Designing a nanobody against a Bacteroidota ABM domain-containing protein

A surface that mixes aromatic rings with acids and amides poses a double problem. A binder must shield the rings from water, yet supply hydrogen bonds to the polar groups it covers along with them. The site on this target, an ABM domain-containing protein from Bacteroidota, offered such a mixture across helix, strand and loop. All structures and binding effects described here were computed, and none was measured.

Target sequence: MSFLSTIRLHASVSIKPENWDKFQQMVSKVKNIVASEEPGNVLTHETYYHENSFDCLIVEAYANENAFLEHLKKIQPLMNQYTINWNVNRMELCGLLSAETVSILKESVKEGEFIFYDKIF

Starting nanobody (VHH) sequence: EVQLVESGGGQVETGGSLRLSCQASGSVSSIRLRAWFRQRPGKEREFVATIGRNADTGTYGSSVKGRFTISRDNAKSTVYLQMNSLKPEDTAVYYCYAMLPESTSWGQGTQVTVSS

Backbone model:
Amino acid sequence: MSFLSTIRLHASVSIKPENWDKFQQMVSKVKNIVASEEPGNVLTHETYYHENSFDCLIVEAYANENAFLEHLKKIQPLMNQYTINWNVNRMELCGLLSAETVSILKESVKEGEFIFYDKIF
Amino acid sequence: EVQLVESGGGQVETGGSLRLSCQASGSVSSIRLRAWFRQRPGKEREFVATIGRNADTGTYGSSVKGRFTISRDNAKSTVYLQMNSLKPEDTAVYYCYAMLPESTSWGQGTQVTVSS
């Protein structure tokens, strides 16, 4: 495994409380999709709950850019099915990525902060 | 499993006050946060207030902020909703809510009616 190719994504999101049950359903289905992906592609895909709110931290890691892009393709139908109004407050994208991939993620964050950290070495 | 029982609903005149209670039983140590929602006539269920297990203060929906206060008494496994300066628009069924690690629990609801 090359740590030089690992892609990481951290996203803090605010879920409207009225949409929480639908959000939990979506998270469960994403776990099923991740389980079906090529072994070794998805290194981490976790959702953490804030202790006092309906906010979450989503933590993701992928073996490389291709693994990340394959994941995005697989979740697209689910994301289209679940029209959950949430706010991405902050997204940190880390790793060795093409400019096109960074642009795609940046455009997905409408009003929150998007920060890209390129990899050294 | 967690069961939630609301009490304290009723009828009150505009400008009045009511205090709702929600007692939890069962696996109460697993609850992450408690909340109140309401369903006004002809409307979808909407968020009112939330408080975390260890929080001293709550967070509120914009329509009730400054008028309603959520509080907790962990020794009684109970949360309260103090509703002041009530308006006809506050008429609704109020539901208690508990979030657990992999599930949610709802109470049966209690009617609050605010007359002109």
């Amino acid at each position: 495994m090359s740590f030089l190719s690992t892609i990481r994504l951290h996203a803090s999101v605010s879920i409207k409380p009225e949409n929480w049950d639908k959000f939990q359903q979506m998270v469960s289905k994403v776990k099923n999709i991740v389980a079906s992906e090529e072994p070794g592609n998805v290194l981490t895909h976790e959702t953490y709950y804030h202790e006092n709110s309906f906010d979450c931290l989503i933590v993701e890691a992928y073996a490389n850019e291709n693994a990340f892009l394959e994941h995005l393709k697989k979740i697209q139908p689910l994301m289209n099915q679940y029209t959950i109004n949430w706010n991405v407050n902050r997204m940190e994208l880390c790793g060795l990525l093409s400019a096109e991939t960074v642009s795609i993620l940046k455009e997905s964050v409408k009003e929150g902060e998007f920060i890209f950290y390129d990899k050294i070495f | 499993e967690v069961q939630l029982v609301e009490s304290g609903g009723g009828q009150v005149e505009t400008g009045g006050s009511l205090r709702l209670s929600c007692q939890a039983s069962g696996s109460v140590s697993s609850i992450r946060l408690r909340a109140w929602f309401r369903q006004r006539p002809g409307k979808e269920r909407e968020f009112v207030a939330t408080i975390g297990r260890n929080a001293d203060t709550g967070t509120y929906g914009s329509s009730v902020k400054g008028r309603f206060t959520i509080s907790r008494d962990n020794a009684k496994s109970t949360v309260y909703l103090q509703m002041n300066s009530l308006k006809p628009e506050d008429t609704a069924v109020y539901y208690c809510y508990a979030m657990l690690p992999e599930s949610t629990s709802w109470g049966q609801g209690t009617q609050v009616t605010v007359s002109s």

Residues are numbered sequentially along each chain, not by an antibody scheme. Every mutation was in the binder, and each variant was made from, and compared with, the best design so far.

1. Mutating Tyr97 to Leu in CDR3 decreased predicted affinity sharply. The tyrosine had rested against target Phe54, whereas the variant could not be placed reliably on the target. Leucine is hydrophobic but lacks the flat ring and the hydroxyl, so nonpolar character alone was apparently insufficient. The starting design was kept.

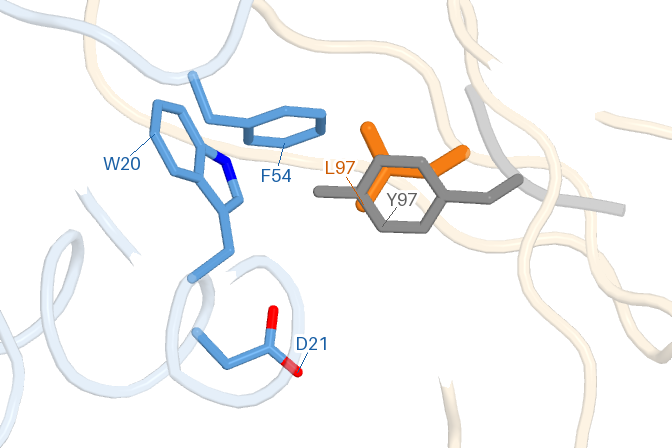
Tyr97 to Leu is shown with target Trp20, Asp21 and Phe54, with the old side chain gray, the new one orange and target residues blue. Throughout, dashed lines are the polar contacts of just the one model drawn; only those that persist from model to model count as bonds in the text.

2. Pro101 to Leu, also in CDR3, was computed to be strongly unfavorable. Proline had only grazed target Gln24 and Tyr49, yet no dependable complex emerged without it. Such faint contacts did not explain the loss, although the rigid proline ring may have helped to shape the loop.

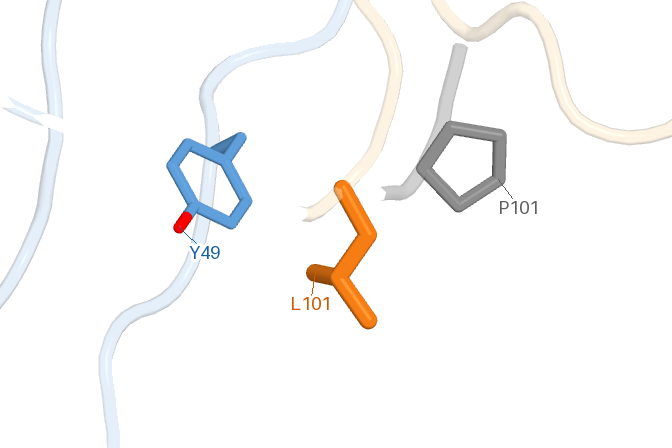
Pro101 to Leu is shown with target Tyr49.

3. Leu33 to Val in CDR1, combined with Thr50 to Asp and Ala55 to Glu in CDR2, greatly decreased predicted affinity. Leu33 had lain against target Ser53 and Phe54, Thr50 had met the same ring, and Ala55 had brushed target Asn52. The variant's binding mode was uncertain. A carboxylate beside an aromatic ring may have been costly to strip of water, but the three effects could not be separated.

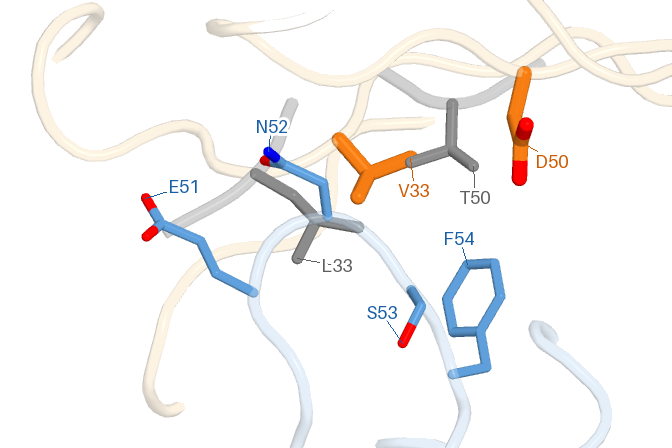
Leu33 to Val and Thr50 to Asp are shown with target Glu51, Asn52, Ser53 and Phe54.

4. With Leu33 to Gln, Asn54 to Arg and Met99 to Trp, one in each CDR, predicted affinity increased. Gln33 preserved the contact with target Phe54 and hydrogen-bonded to the backbone of target Ser53, which a leucine side chain cannot do. Asn54 had lacked a steady partner, whereas Arg54 lay against target Glu51 and bonded to it through its own backbone. Met99 had touched target Trp20 and Phe54, while the broader Trp99 spanned target Trp20, Gln24 and Tyr49. Elsewhere, binder Phe47 reached target Phe54, and the backbones of binder Gly52 and Thr57 bonded to target Asn52. This variant alone could not apportion the credit, and all three mutations were carried forward.

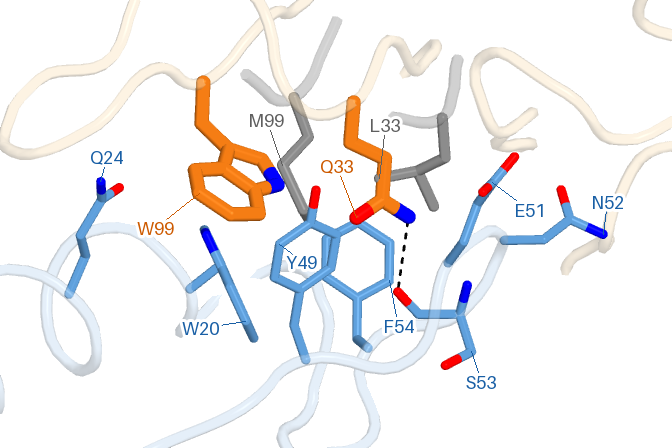
Leu33 to Gln and Met99 to Trp are shown with target Trp20, Gln24, Tyr49 and Glu51 through Phe54.

5. Tyr97 to Ile was computed to be highly unfavorable. In this background the tyrosine had only light contact with target Trp20 and Asp21, and isoleucine made no lasting contact. Its neighbors also shifted: binder Trp99 traded target Tyr49 for Phe54, Gln33 left that phenylalanine, and Thr104 lost its packing against target Asp21. New hydrogen bonds from binder Arg32 and Gln33 evidently did not compensate. The tyrosine may have helped to position the side chains around it.

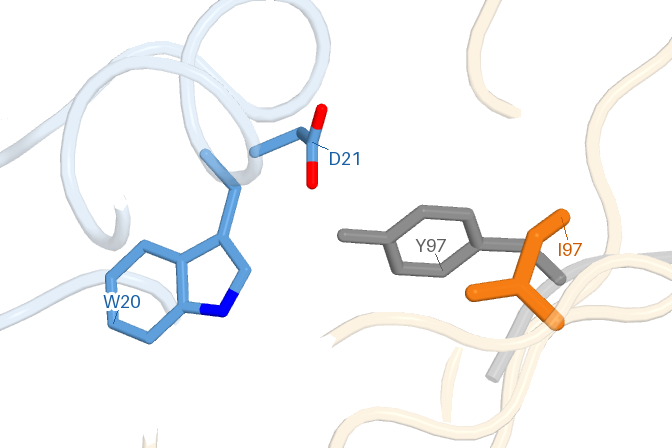
Tyr97 to Ile is shown with target Trp20 and Asp21.

6. Thr104 to Ser in CDR3 was computed to be favorable. Serine retained the hydrogen bond to target Asp21 but gave up threonine's packing against it, and binder Tyr97 now settled against that aspartate. Removing a methyl group plausibly made room for the tyrosine while sparing a hydroxyl suited to the carboxylate. Ser104 joined the best design so far.

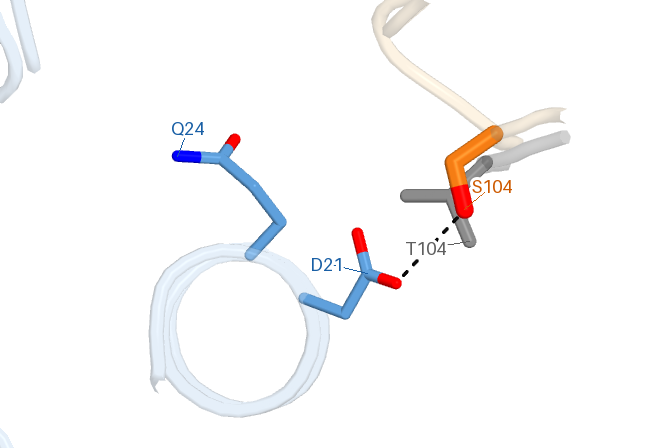
Thr104 to Ser is shown with target Asp21 and Gln24.

7. Val28 to Thr, Gln33 to Leu and Arg54 to Gly together caused a large decrease in predicted affinity. Position 28 had no steady target contact in either form. Leu33 lay against target Phe54 but could not reproduce the hydrogen bond to the backbone of target Ser53. Gly54 merely skimmed target Glu51, without the earlier backbone bond. The loss of these polar links was a likely cause, though no mutation was isolated.

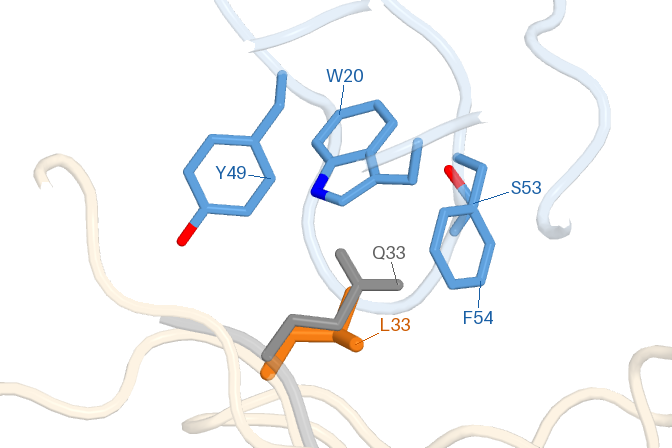
Gln33 to Leu is shown with target Trp20, Tyr49, Ser53 and Phe54.

8. The combination of Ile51 to Tyr, Tyr97 to Pro and Ser104 to Lys was computed to be very unfavorable. Ile51 had been marginal to target Asn52, but Tyr97 had packed against target Trp20 and Asp21, and both Tyr97 and Ser104 had hydrogen-bonded to that aspartate. No trustworthy complex was obtained. Losing these hydroxyls may have mattered, as may the constraint that proline places on a backbone.

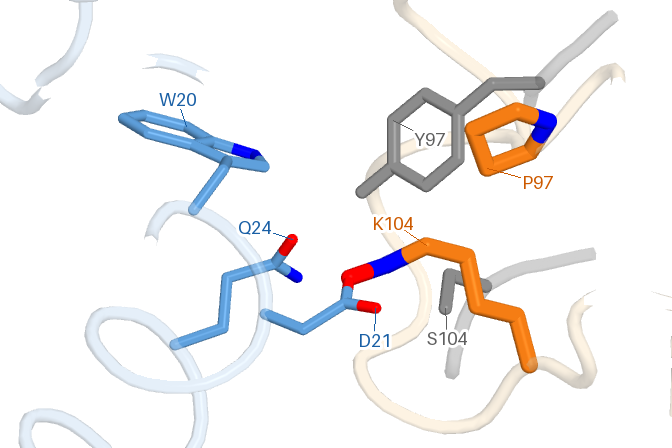
Tyr97 to Pro and Ser104 to Lys are shown with target Trp20, Asp21 and Gln24.

9. Ala55 to Gly decreased predicted affinity steeply. The backbone hydrogen bond to target Glu51 survived, but the packing against target Asn52 disappeared, as did the bond from binder Thr59 to that asparagine. The alanine methyl group probably supplied a close fit, and glycine may also have loosened CDR2.

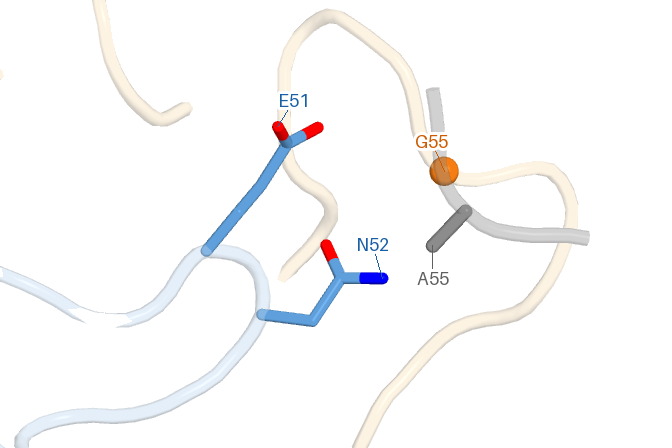
Ala55 to Gly is shown with target Glu51 and Asn52.

10. When Ile51 to Leu, Gly52 to Lys and Ser104 to Gln were combined, predicted affinity decreased greatly. Ile51 had scarcely touched target Asn52, the Gly52 backbone had bonded to it, and Ser104 had bonded to target Asp21. The variant had no convincing bound position. Lysine may have crowded the close approach between the binder and target loops, but the other mutations could also have contributed.

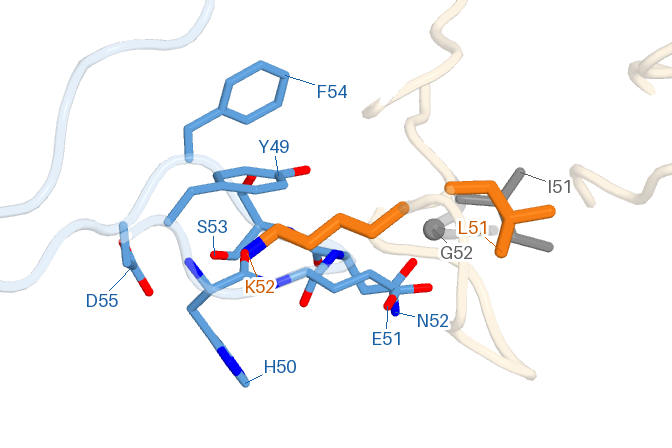
Gly52 to Lys and Ile51 to Leu are laid onto the earlier design's pose, with target Tyr49 through Asp55.

11. Gly58 to Lys in CDR2 was computed to be strongly unfavorable. Glycine had made only glancing contact with target Asn52, and the variant could not be positioned with confidence. That contact was too slight to explain the result. The position may have required a small residue, or a backbone conformation that glycine adopts easily.

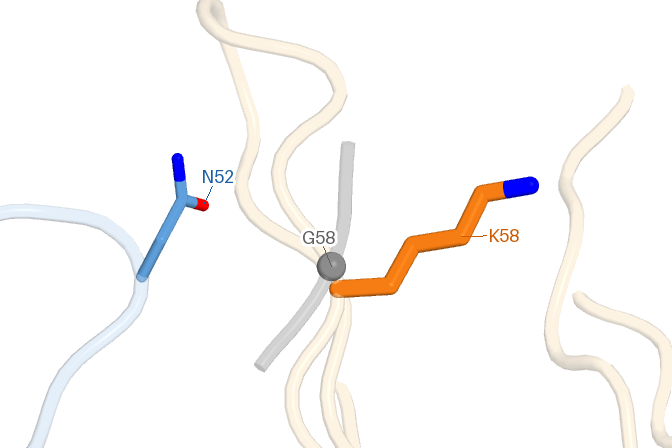
Gly58 to Lys is shown with target Asn52.

12. Trp99 to Met, a return to the starting residue, decreased predicted affinity substantially. Methionine still met target Trp20 and Tyr49, but touched target Phe54 in place of Gln24. Hydrogen bonds from binder Ala55, Thr59 and Tyr97 to target Glu51, Asn52 and Asp21, respectively, were lost. This reversal isolated one mutation from variant 4 and showed that Trp99 mattered in its own right. Its broad, rigid indole probably seated the interface better than a flexible chain.

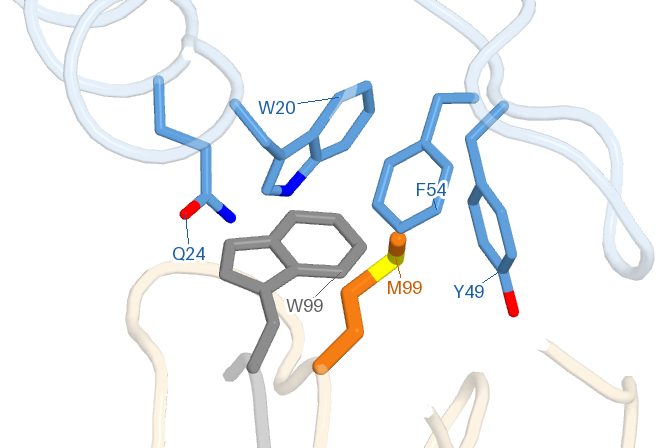
Trp99 to Met is shown with target Trp20, Gln24, Tyr49 and Phe54.

13. Arg32 to Phe, Thr50 to Glu and Tyr97 to Ser were jointly computed to be highly unfavorable. Arg32 had brushed target Tyr49, Thr50 had rested on target Phe54, and Tyr97 had engaged target Trp20 and Asp21. No reliable arrangement was found for the variant. As in variant 3, an acid was placed at a position facing an aromatic ring, although replacing Tyr97 might alone have accounted for the loss.

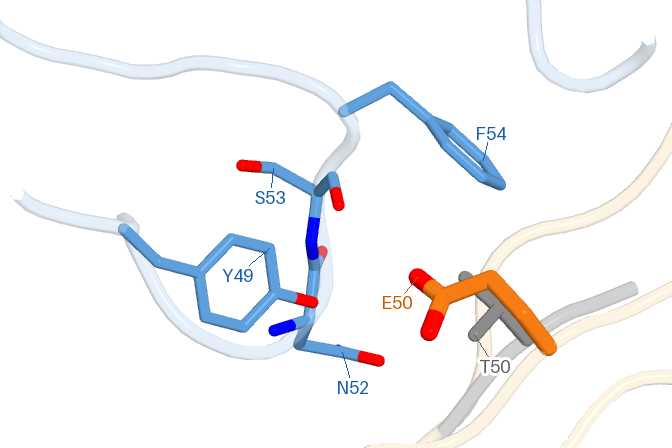
Thr50 to Glu is shown with target Tyr49, Asn52, Ser53 and Phe54.

14. Ile51 to Thr brought a large decrease in predicted affinity. Both residues only grazed target Asn52, so the contacts offered no explanation. Isoleucine may have supported CDR2 from within the nanobody, a role that a smaller, polar residue would fill poorly.

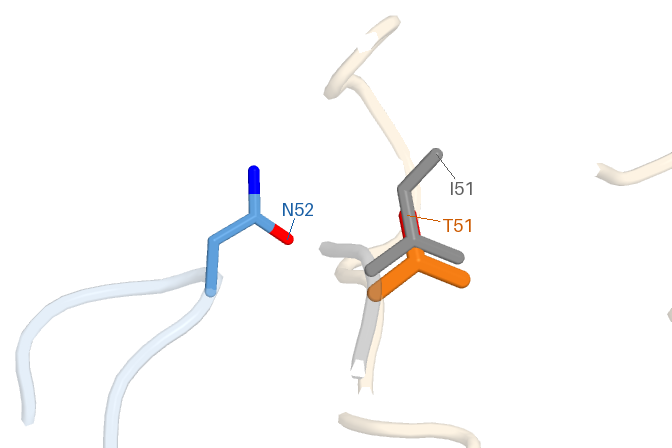
Ile51 to Thr is shown with target Asn52.

15. With Ala55 to Ile, Thr57 to Tyr and Ser104 to Gly, predicted affinity decreased sharply. Ala55 had engaged target Glu51 and Asn52, the Thr57 backbone had bonded to that asparagine, and Ser104 had bonded to target Asp21. The variant's placement remained unresolved. Added bulk in CDR2 and removal of the serine hydroxyl were both plausible causes.

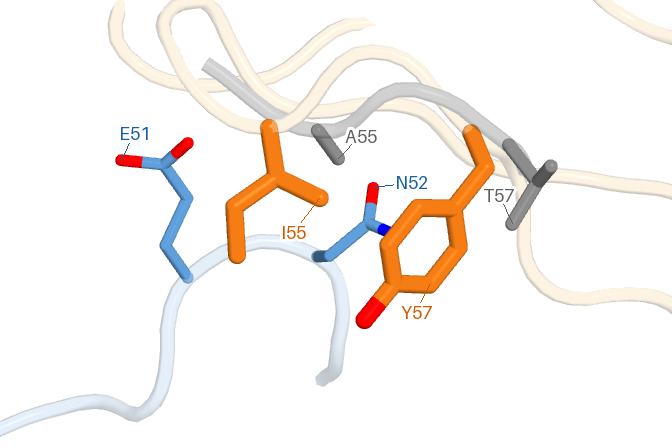
Ala55 to Ile and Thr57 to Tyr are shown with target Glu51 and Asn52.

16. Leu100 to Met in CDR3 increased predicted affinity. Leucine had made no persistent contact, whereas the Met100 backbone hydrogen-bonded to target Gln24. Binder Glu102 gained a backbone bond to the same glutamine and packed against target Ser28. Binder Gln33 gained a bond to the backbone of target Glu51, while Ala55 lost its bond to that residue. Because the new contact at position 100 used the main chain, methionine probably acted indirectly, by letting CDR3 settle against the helix. The mutation was kept.

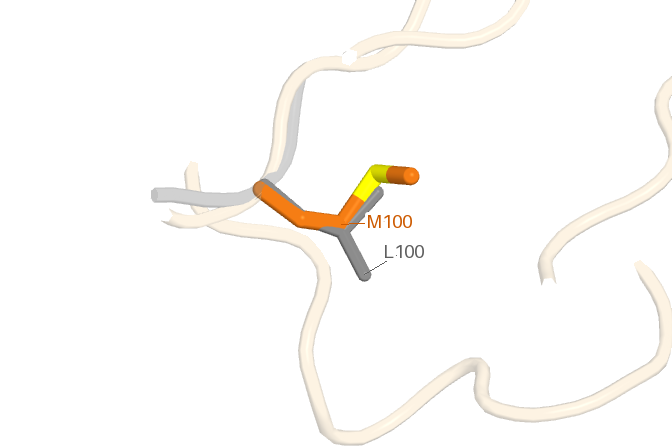
Leu100 to Met is shown, with no target residue near enough to be drawn.

Variant 16 was the best design overall, with predicted affinity far above that of the start and a confidently modelled interface. It carried Leu33 to Gln, Asn54 to Arg, Met99 to Trp, Leu100 to Met and Thr104 to Ser.

Final sequence: EVQLVESGGGQVETGGSLRLSCQASGSVSSIRQRAWFRQRPGKEREFVATIGRRADTGTYGSSVKGRFTISRDNAKSTVYLQMNSLKPEDTAVYYCYAWMPESSSWGQGTQVTVSS

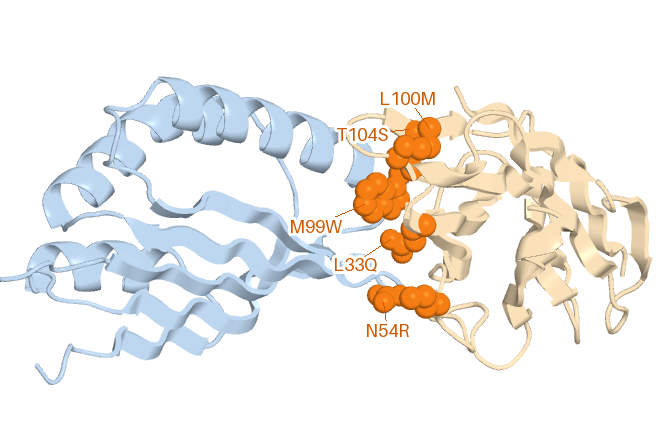
The whole final complex is shown with the target pale blue, the binder pale orange and side chains that differ from the start as orange spheres.

In CDR3, the predictions favored large aromatic residues beside a small hydrogen-bond donor. Trp99 covered target Trp20, Gln24 and Tyr49, while Tyr97 and Ser104 offered hydroxyls to target Asp21. Methionine was preferred to leucine at position 100, in a loop whose backbone bonded to target Gln24 and whose Glu102 formed a salt bridge with target Lys31.

Along the target loop from Glu51 to Phe54, the predictions favored polar partners and a close fit. Binder Gln33 bonded to the target backbone and Arg54 paired with the charge of target Glu51, although neither mutation was tested alone. The compact binder residues Gly52, Ala55, Thr57 and Thr59 held target Asn52, and uncharged Phe47 and Thr50 covered target Phe54. Framework Phe37 and Phe47, which were never varied, met target Pro17 and Glu18.

The predictions argued against replacing binder Tyr97 or Trp99, and against leucine at 101, threonine at 51, glycine at 55 and lysine at 58, even where direct contact was slight. Acids at binder position 50 and bulky residues at 52, 55 and 57 also appeared best avoided, with less certainty because they were tried only in combinations.